Mutating an antibody Fv against a Paenibacillus 2Fe-2S ferredoxin

The starting design is an antibody Fv that sits across acidic strands and neighbouring loops of a 2Fe-2S ferredoxin from Paenibacillus. All complexes here are models, and the outcomes drawn from them are predicted, not measured. Residues are numbered sequentially along each chain.

Target: MKEIELGPEERFTDLPAEVEVESQKYWILKNDELGSYRLVSRKCPHAGGLVEEESGELVCPLHDWEFDSHSGVCLNVPSKSLTAYTIIVKDGLLVAQM

Starting design: VH: QVQLQESGPGLVKPSETLSLTCTVSGFSISGSRLHWVRQAPGKGLEWLGVILRSGITNYNTPFTSRLTISVDTSKNQFSLKLSSVTAADTAVYYCARSRQTAFVHWGQGTLVTVSS VL: EIVLTQSPDFQSVTPKEKVTITCRASQSVYTVLHWYQQKPDQSPKLLIKHGSTLQSGIPSRFSGSGSGTDFTLTINSLEAEDAATYYCQQNGGSIKTFGQGTKLEIK

The predicted pose of the binder on its target:
């Protein structure tokens, strides 16, 4: 496991927010009920489409696969999911645990 | 309260472009998956296509060369244009919103007749 | 393209009877199969999503079952108001499709 610093928490007030880590695109998501953050891959496991965010829902535009914003599980094909990582808050910074 | 309402001309001449607008309220259009579905008189439902937040569209195969779906977020509207229409395009046209793969909200539908 | 074939196309039914409508997909759609009711001159209404999840406000006499390729909509005690056309719809493929419809009429 490695830790990747994403930036100060106050920078991420308009969520979800796109970030790039090691040349791969992710969404930073917040579970408003728990106050916790997650890093979710934008790469669709079906055909590699770039997953979009729509009103708290994650969707791949190539084949309209939808993903649960909390677990990353595909609602269309529950055996598939987006890669997801924990984000912790450390000294006021969001840190992905990859 | 979520509402979708279709509007546009009820009569279109053959070879012209059918143009419809769906006006939405009660939800964010920019964060929604928005569809057009039609139903020829006495026939079943036919999915035409969808537009996503990114502006990316996915069209049913027979319509890929004739169909354009677009969105105007400032007006809370999305639109359908179907070019080169024939009598076979006579139908009730519905706009619809999907959530979790299902069409959860539908407009009331508007009949478009293609006739000389 | 995933073809959905409903059975029967038409059924005349006595009130209080149990009605079963089937939908067969040409390939697996997992559980991503939805049922709609359409009354004359009205828009479709979602009854059941993901094979078996009954939507809020839909009477409990409606139920759905199945996964993969074979799905069933059941009305356990038909009411006169249930006279309508019923459609299944899949979203497991890139192209969304509907079954051809099943029309129920009251005897």
């Amino acid at each position: 496991m490695k830790e990747i610093e994403l930036g100060p928490e106050e920078r991420f007030t308009d969520l979800p927010a796109e970030v790039e880590v090691e040349s791969q695109k992710y969404w930073i998501l917040k579970n408003d009920e728990l106050g916790s953050y997650r890093l979710v891959s934008r790469k669709c496991p079906h055909a590699g489409g770039l997953v979009e965010e729509e009103s708290g829902e994650l969707v791949c535009p190539l084949h309209d696969w939808e993903f649960d914003s909390h677990s990353g599980v595909c609602l269309n094909v529950p055996s598939k999911s987006l890669t997801a990582y924990t984000i912790i808050v450390k000294d006021g910074l969001l840190v992905a645990q990859m | 309260q979520v509402q979708l309402q279709e509007s546009g001309p009820g009569l279109v001449k053959p070879s012209e472009t059918l143009s419809l607008t769906c006006t939405v309220s009660g939800f964010s259009i920019s964060g929604s998956r928005l569809h057009w579905v039609r139903q020829a008189p006495g026939k079943g439902l036919e999915w035409l296509g969808v537009i996503l937040r990114s502006g990316i569209t996915n069209y049913n195969t027979p319509f890929t060369s004739r169909l354009t779906i677009s969105v105007d977020t400032s007006k809370n509207q999305f639109s359908l244009k179907l070019s080169s229409v024939t009598a076979a395009d006579t139908a009730v046209y519905y706009c619809a919103r999907s959530r979790q793969t299902a069409f959860v909200h539908w407009g009331q539908g508007t009949l478009v007749t293609v006739s000389s | 393209e995933i073809v959905l074939t409903q059975s029967p196309d038409f059924q005349s039914v006595t009130p209080k009877e149990k009605v079963t409508i089937t939908c067969r997909a040409s390939q697996s759609v997992y559980t991503v199969l939805h049922w709609y009711q359409q009354k004359p001159d009205q828009s479709p209404k979602l009854l059941i999503k993901h094979g078996s999840t009954l939507q809020s406000g839909i009477p409990s006499r409606f139920s759905g079952s199945g996964s993969g390729t074979d799905f069933t909509l059941t009305i356990n005690s038909l009411e006169a108001e249930d006279a309508a056309t019923y459609y299944c719809q899949q979203n497991g493929g890139s192209i969304k499709t509907f079954g051809q419809g099943t029309k129920l009429e009251i005897k």

Heavy-chain R33 and R99 form salt bridges with target E66 and E57, respectively, and light-chain K96 pairs with target D64. Heavy-chain L52 and I56 rest on target P61, while the light chain meets target H63, N76 and V77. This design is the first baseline, and any candidate that improves on the baseline replaces it.

The first candidate, heavy-chain L52S with Q100N, is predicted to bind better. Serine still touches target P61 and adds a hydrogen bond to target E52, which heavy-chain R53 and S54 now also engage. Asparagine gives up packing on target L75, and its backbone bonds to target E57. A small polar residue may let CDR-H2 settle around the glutamate, although neither mutation is tested alone. Both enter the baseline.

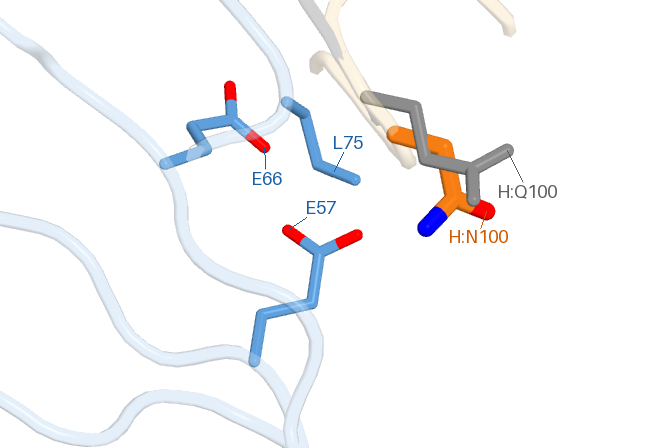
Heavy-chain Q100N is shown with the old side chain gray, the new one orange, and target E57, E66 and L75 blue. Each close-up shows one of several predicted models, with close polar atoms joined by dashes; some don't hold up in repeat predictions, and the text doesn't count them.

Light-chain Y30M is predicted to bind far worse. Tyrosine lies against target V77 and P78, whereas methionine reaches only P78, and heavy-chain R33 loses its salt bridges to target E54, E57 and E66. The broad ring may help orient the whole Fv.

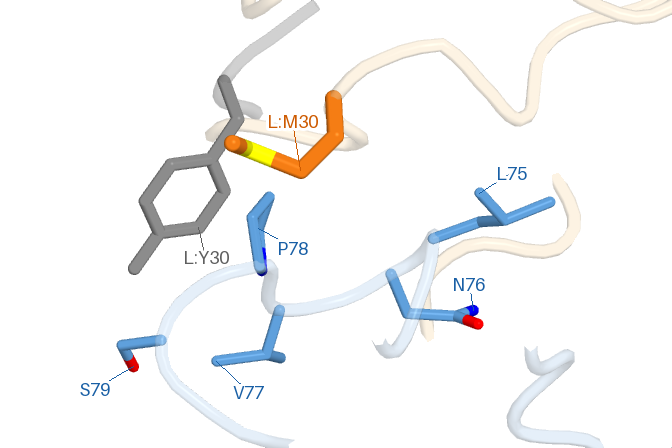
Light-chain Y30M is shown beside target V77 and P78.

With heavy-chain R33N and T101H, the candidate is predicted to bind far worse. In the baseline, the arginine pairs with target E54, E57, D64 and E66, and the threonine lies against target E66 and L75. The mutant cannot be placed reliably, so its contacts are unknown. Removing a positive charge from this acidic cluster is a plausible cause.

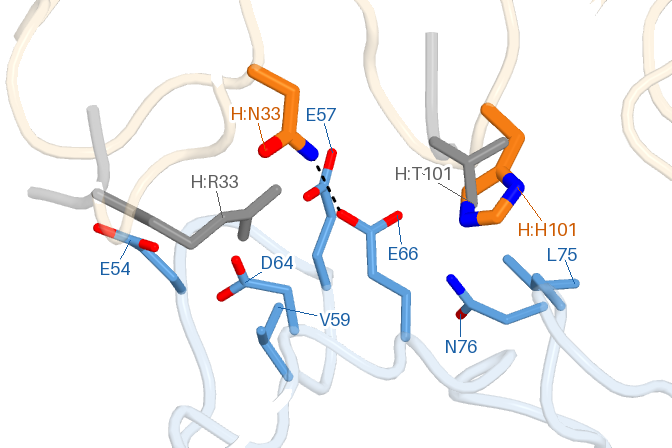
Heavy-chain R33N and T101H appear with target E54, E57, D64, E66 and L75.

Light-chain G93Y with S94T is predicted to bind far worse. Position 93 has no lasting target contact before or after, and threonine meets target H63 as serine does. Heavy-chain R33 loses its bridge to target E57, but other contacts form, leaving the size of the decline unexplained.

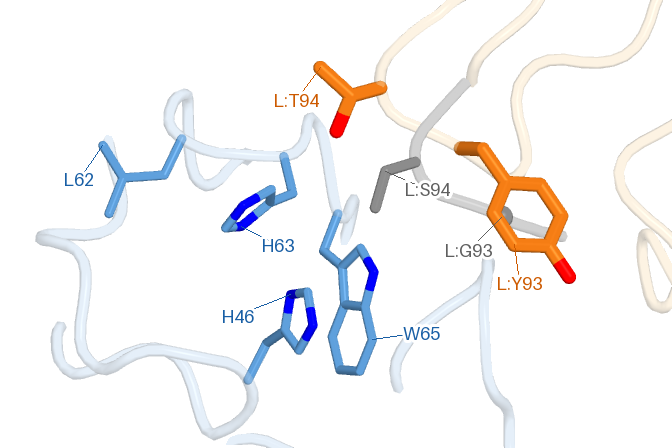
Light-chain G93Y and S94T are drawn with target H46, L62, H63 and W65.

Light-chain N91H is predicted to bind about as well as the baseline. Histidine keeps the backbone bond to target N76 but trades the side-chain bond for contact with target D64, while light-chain V32 leaves target N76. Gains and losses may cancel, and the mutation is not kept.

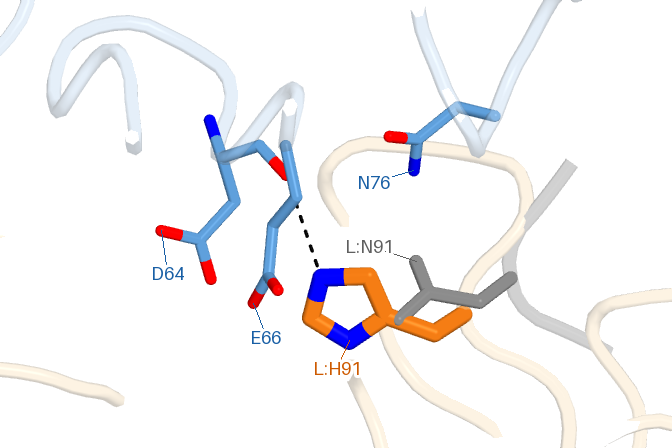
Light-chain N91H is shown with target D64, E66 and N76.

Heavy-chain R53Y and light-chain Y30V give a candidate predicted to bind far worse. Tyrosine cannot reproduce the arginine's salt bridge to target E53, and valine lacks the ring that covers target V77 and P78. No dependable model of the complex emerges, and either loss could be responsible.

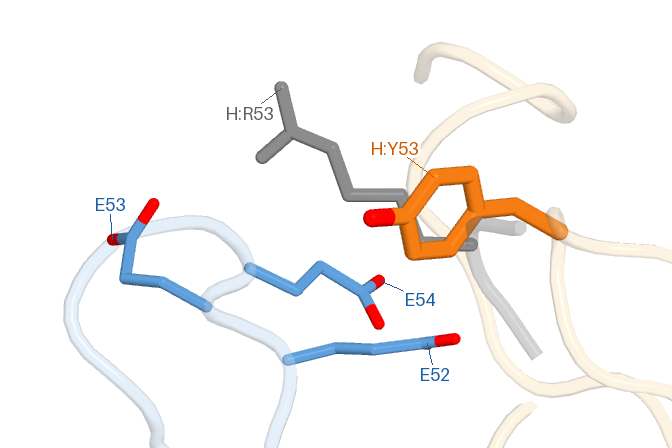
Heavy-chain R53Y appears beside target E52, E53 and E54.

The candidate carrying heavy-chain S52Y and light-chain G92L is predicted to bind worse. Tyrosine hydrogen-bonds to target D64 instead of E52, and heavy-chain R53 also loses its backbone bond to target E52. Leucine engages target N76, which glycine only grazes, but this apparently fails to offset the looser hold of CDR-H2.

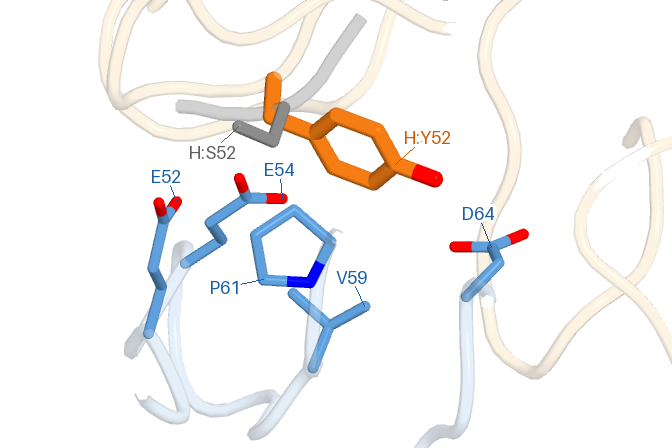
Heavy-chain S52Y is drawn with target E52, P61 and D64.

Heavy-chain S54N with light-chain G92N is predicted to bind far worse. Heavy-chain N54 retains a side-chain bond to target E52, but the backbone bonds from heavy-chain positions 53 and 54 disappear. Light-chain N92, like glycine, hardly reaches the target. The disturbance around target E52 is the likelier explanation.

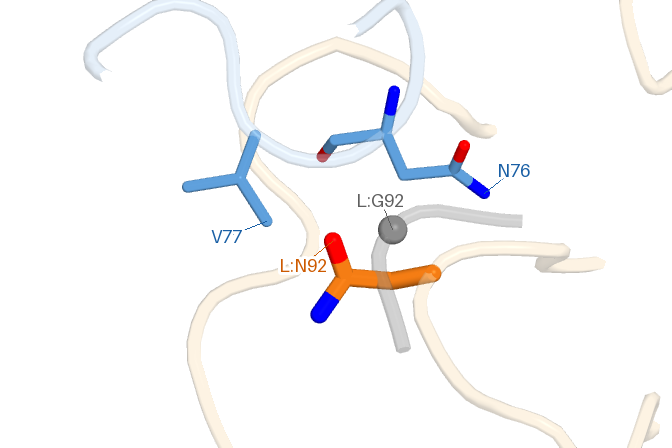
Light-chain G92N is shown near target N76 and V77.

Combining heavy-chain S32F and R53K yields a candidate predicted to bind better. Lysine preserves the arginine's hydrogen bonds and its salt bridge to target E53, and packs on target E54 in place of E52. Heavy-chain R99 gains a salt bridge to target E54, which phenylalanine, like serine, only brushes. The shorter cation may fit this acidic strand better, or the ring may reshape CDR-H1. Both mutations join the baseline.

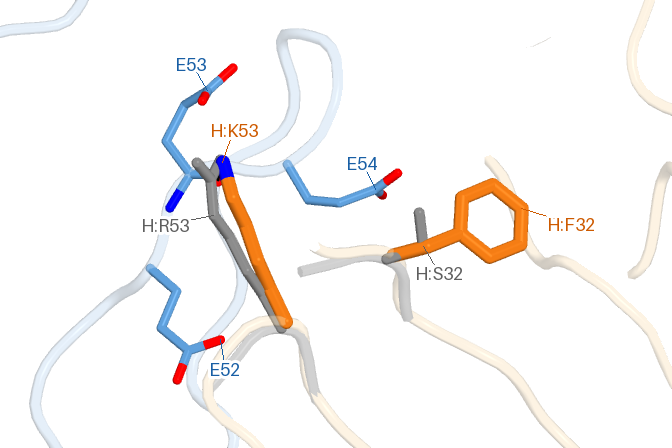
Heavy-chain S32F and R53K appear with target E52, E53 and E54.

Heavy-chain S54N with N100L is predicted to bind worse. Leucine packs against target E57 and L75 but forfeits the backbone bond to target E66. As in the earlier S54N candidate, heavy-chain positions 53 and 54 lose their backbone bonds to target E52, suggesting that serine better suits this turn.

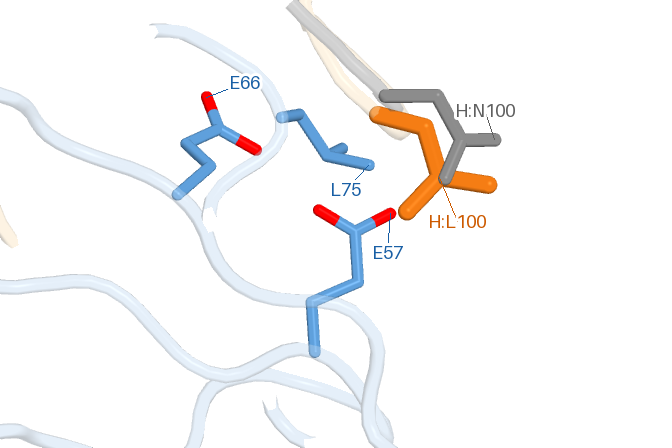
Heavy-chain N100L is drawn with target E57, E66 and L75.

Heavy-chain N100R and T101I leave predicted binding essentially unchanged. Arginine keeps the asparagine's backbone bonds and adds a salt bridge to target D68. Isoleucine spreads onto target L75 and N76 but loses the threonine's backbone bond to target E66, and light-chain N91 loses a bond to target N76. The exchange seems even, and the baseline stands.

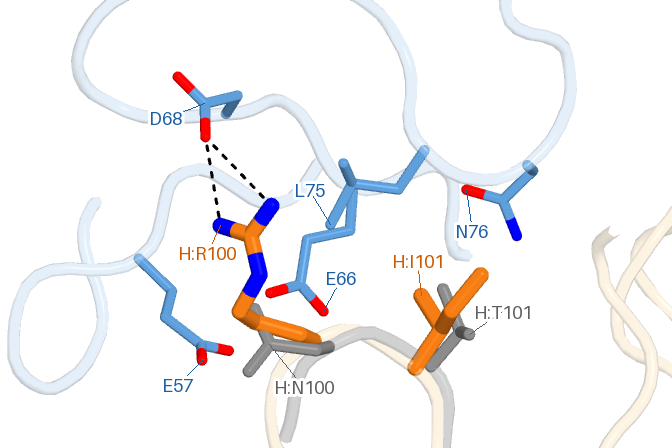
Heavy-chain N100R and T101I are shown with target E66, D68, L75 and N76.

A candidate with heavy-chain S52K and I56Y is predicted to bind far worse. Tyrosine rests on target P61 as isoleucine does. The new lysine pairs with target D64, abandoning the serine's bond to target E52, while heavy-chain K53 loses its backbone bond to target E52 and its bridge to E53. Added charge apparently cannot compensate for displacing this loop.

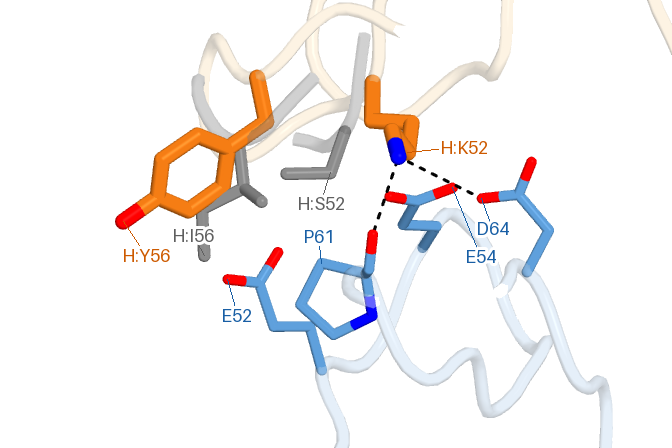
Heavy-chain S52K and I56Y appear with target E52, E54, P61 and D64.

Heavy-chain H35K with light-chain G92T is predicted to bind much like the baseline. Both positions go from marginal to definite contact, lysine pairing with target D64 and threonine bonding to the backbone of target N76. However, heavy-chain K53 and R99 lose their respective bridges to target E53 and E54, perhaps cancelling the gain. Neither mutation is retained.

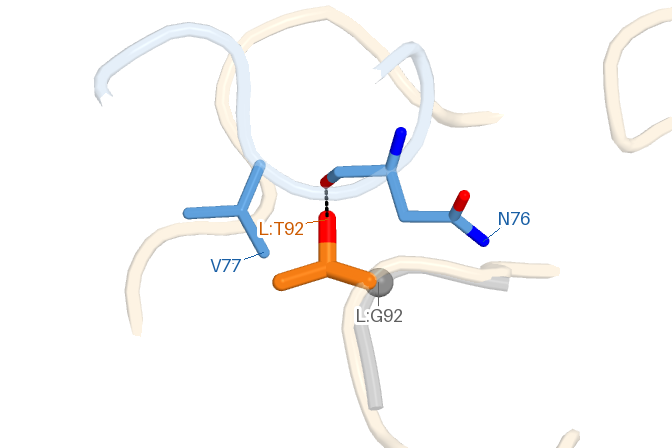
Light-chain G92T is drawn beside target N76 and V77.

With heavy-chain R33K and S52K, the Fv is predicted to bind far worse, and it finds no reliable position on the target. Lysine keeps the charge at position 33 but lacks the branched guanidinium group that can span target E54, E57, D64 and E66. That shape may matter, although S52K also removes the hydroxyl that bonds to target E52 and could itself explain the loss.

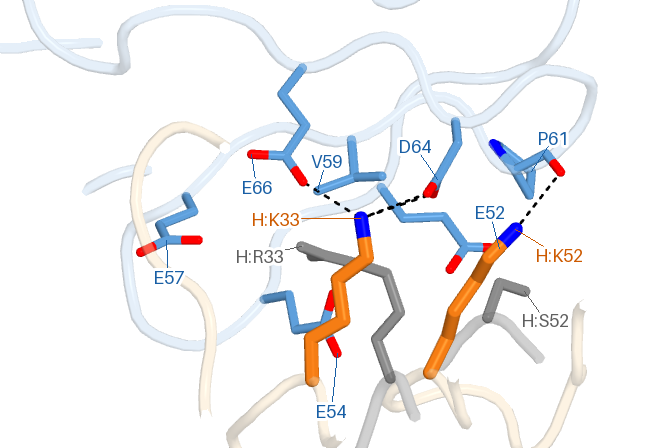
Heavy-chain R33K and S52K are shown with target E52, E54, E57, D64 and E66.

Heavy-chain N58L is predicted to bind better. Asparagine only skims the target from P61 to D64, whereas leucine packs against target H63, with no other contact changes. A nonpolar side chain probably fits the histidine ring more closely while sparing the polar network. This mutation earns the credit alone and is kept.

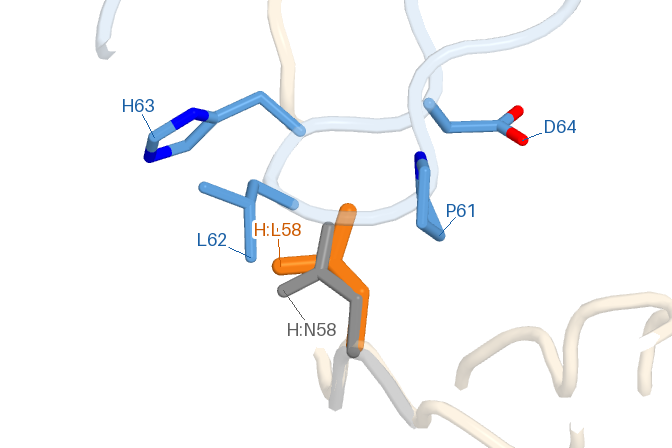
Heavy-chain N58L appears with target P61, L62, H63 and D64.

The best design therefore carries heavy-chain S32F, L52S, R53K, N58L and Q100N with an unchanged light chain. Its interface is modelled with confidence, and it is predicted to bind far better than the starting design.

Final design: VH: QVQLQESGPGLVKPSETLSLTCTVSGFSISGFRLHWVRQAPGKGLEWLGVISKSGITLYNTPFTSRLTISVDTSKNQFSLKLSSVTAADTAVYYCARSRNTAFVHWGQGTLVTVSS VL: EIVLTQSPDFQSVTPKEKVTITCRASQSVYTVLHWYQQKPDQSPKLLIKHGSTLQSGIPSRFSGSGSGTDFTLTINSLEAEDAATYYCQQNGGSIKTFGQGTKLEIK

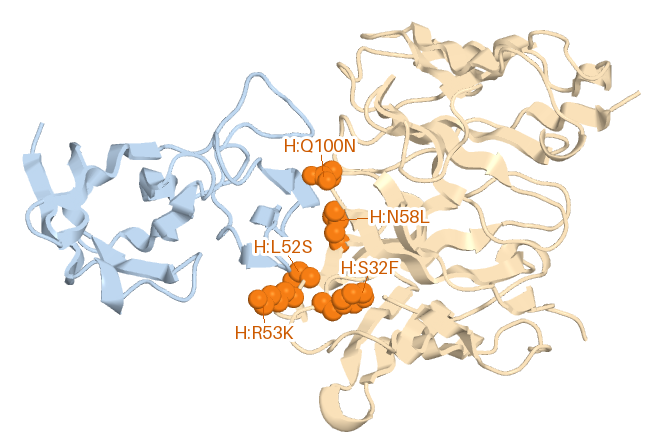
The whole final complex is shown with the target pale blue, the binder pale orange, and side chains that differ from the start as orange spheres.

Against this target, the predictions favor well-placed positive charge: arginine at heavy-chain 33 amid target E54, E57, D64 and E66, supported by heavy-chain K53, R97 and R99 and light-chain K96. They favor small hydroxyl side chains at heavy-chain 52 and 54 around target E52, with the CDR-H3 backbone bonding to target E57 and E66. Around this polar core, they favor an aromatic ring at light-chain 30 on target V77 and P78, and aliphatic residues at heavy-chain 56 and 58 on target P61 and H63.

Most of these preferences are inferred from paired mutations. With that caution, the models argue against replacing heavy-chain R33 or light-chain Y30, enlarging heavy-chain S52 or S54, or adding bulk at light-chain 93 and 94 together. A new salt bridge brings no predicted benefit in the candidates where it comes at the expense of established polar contacts.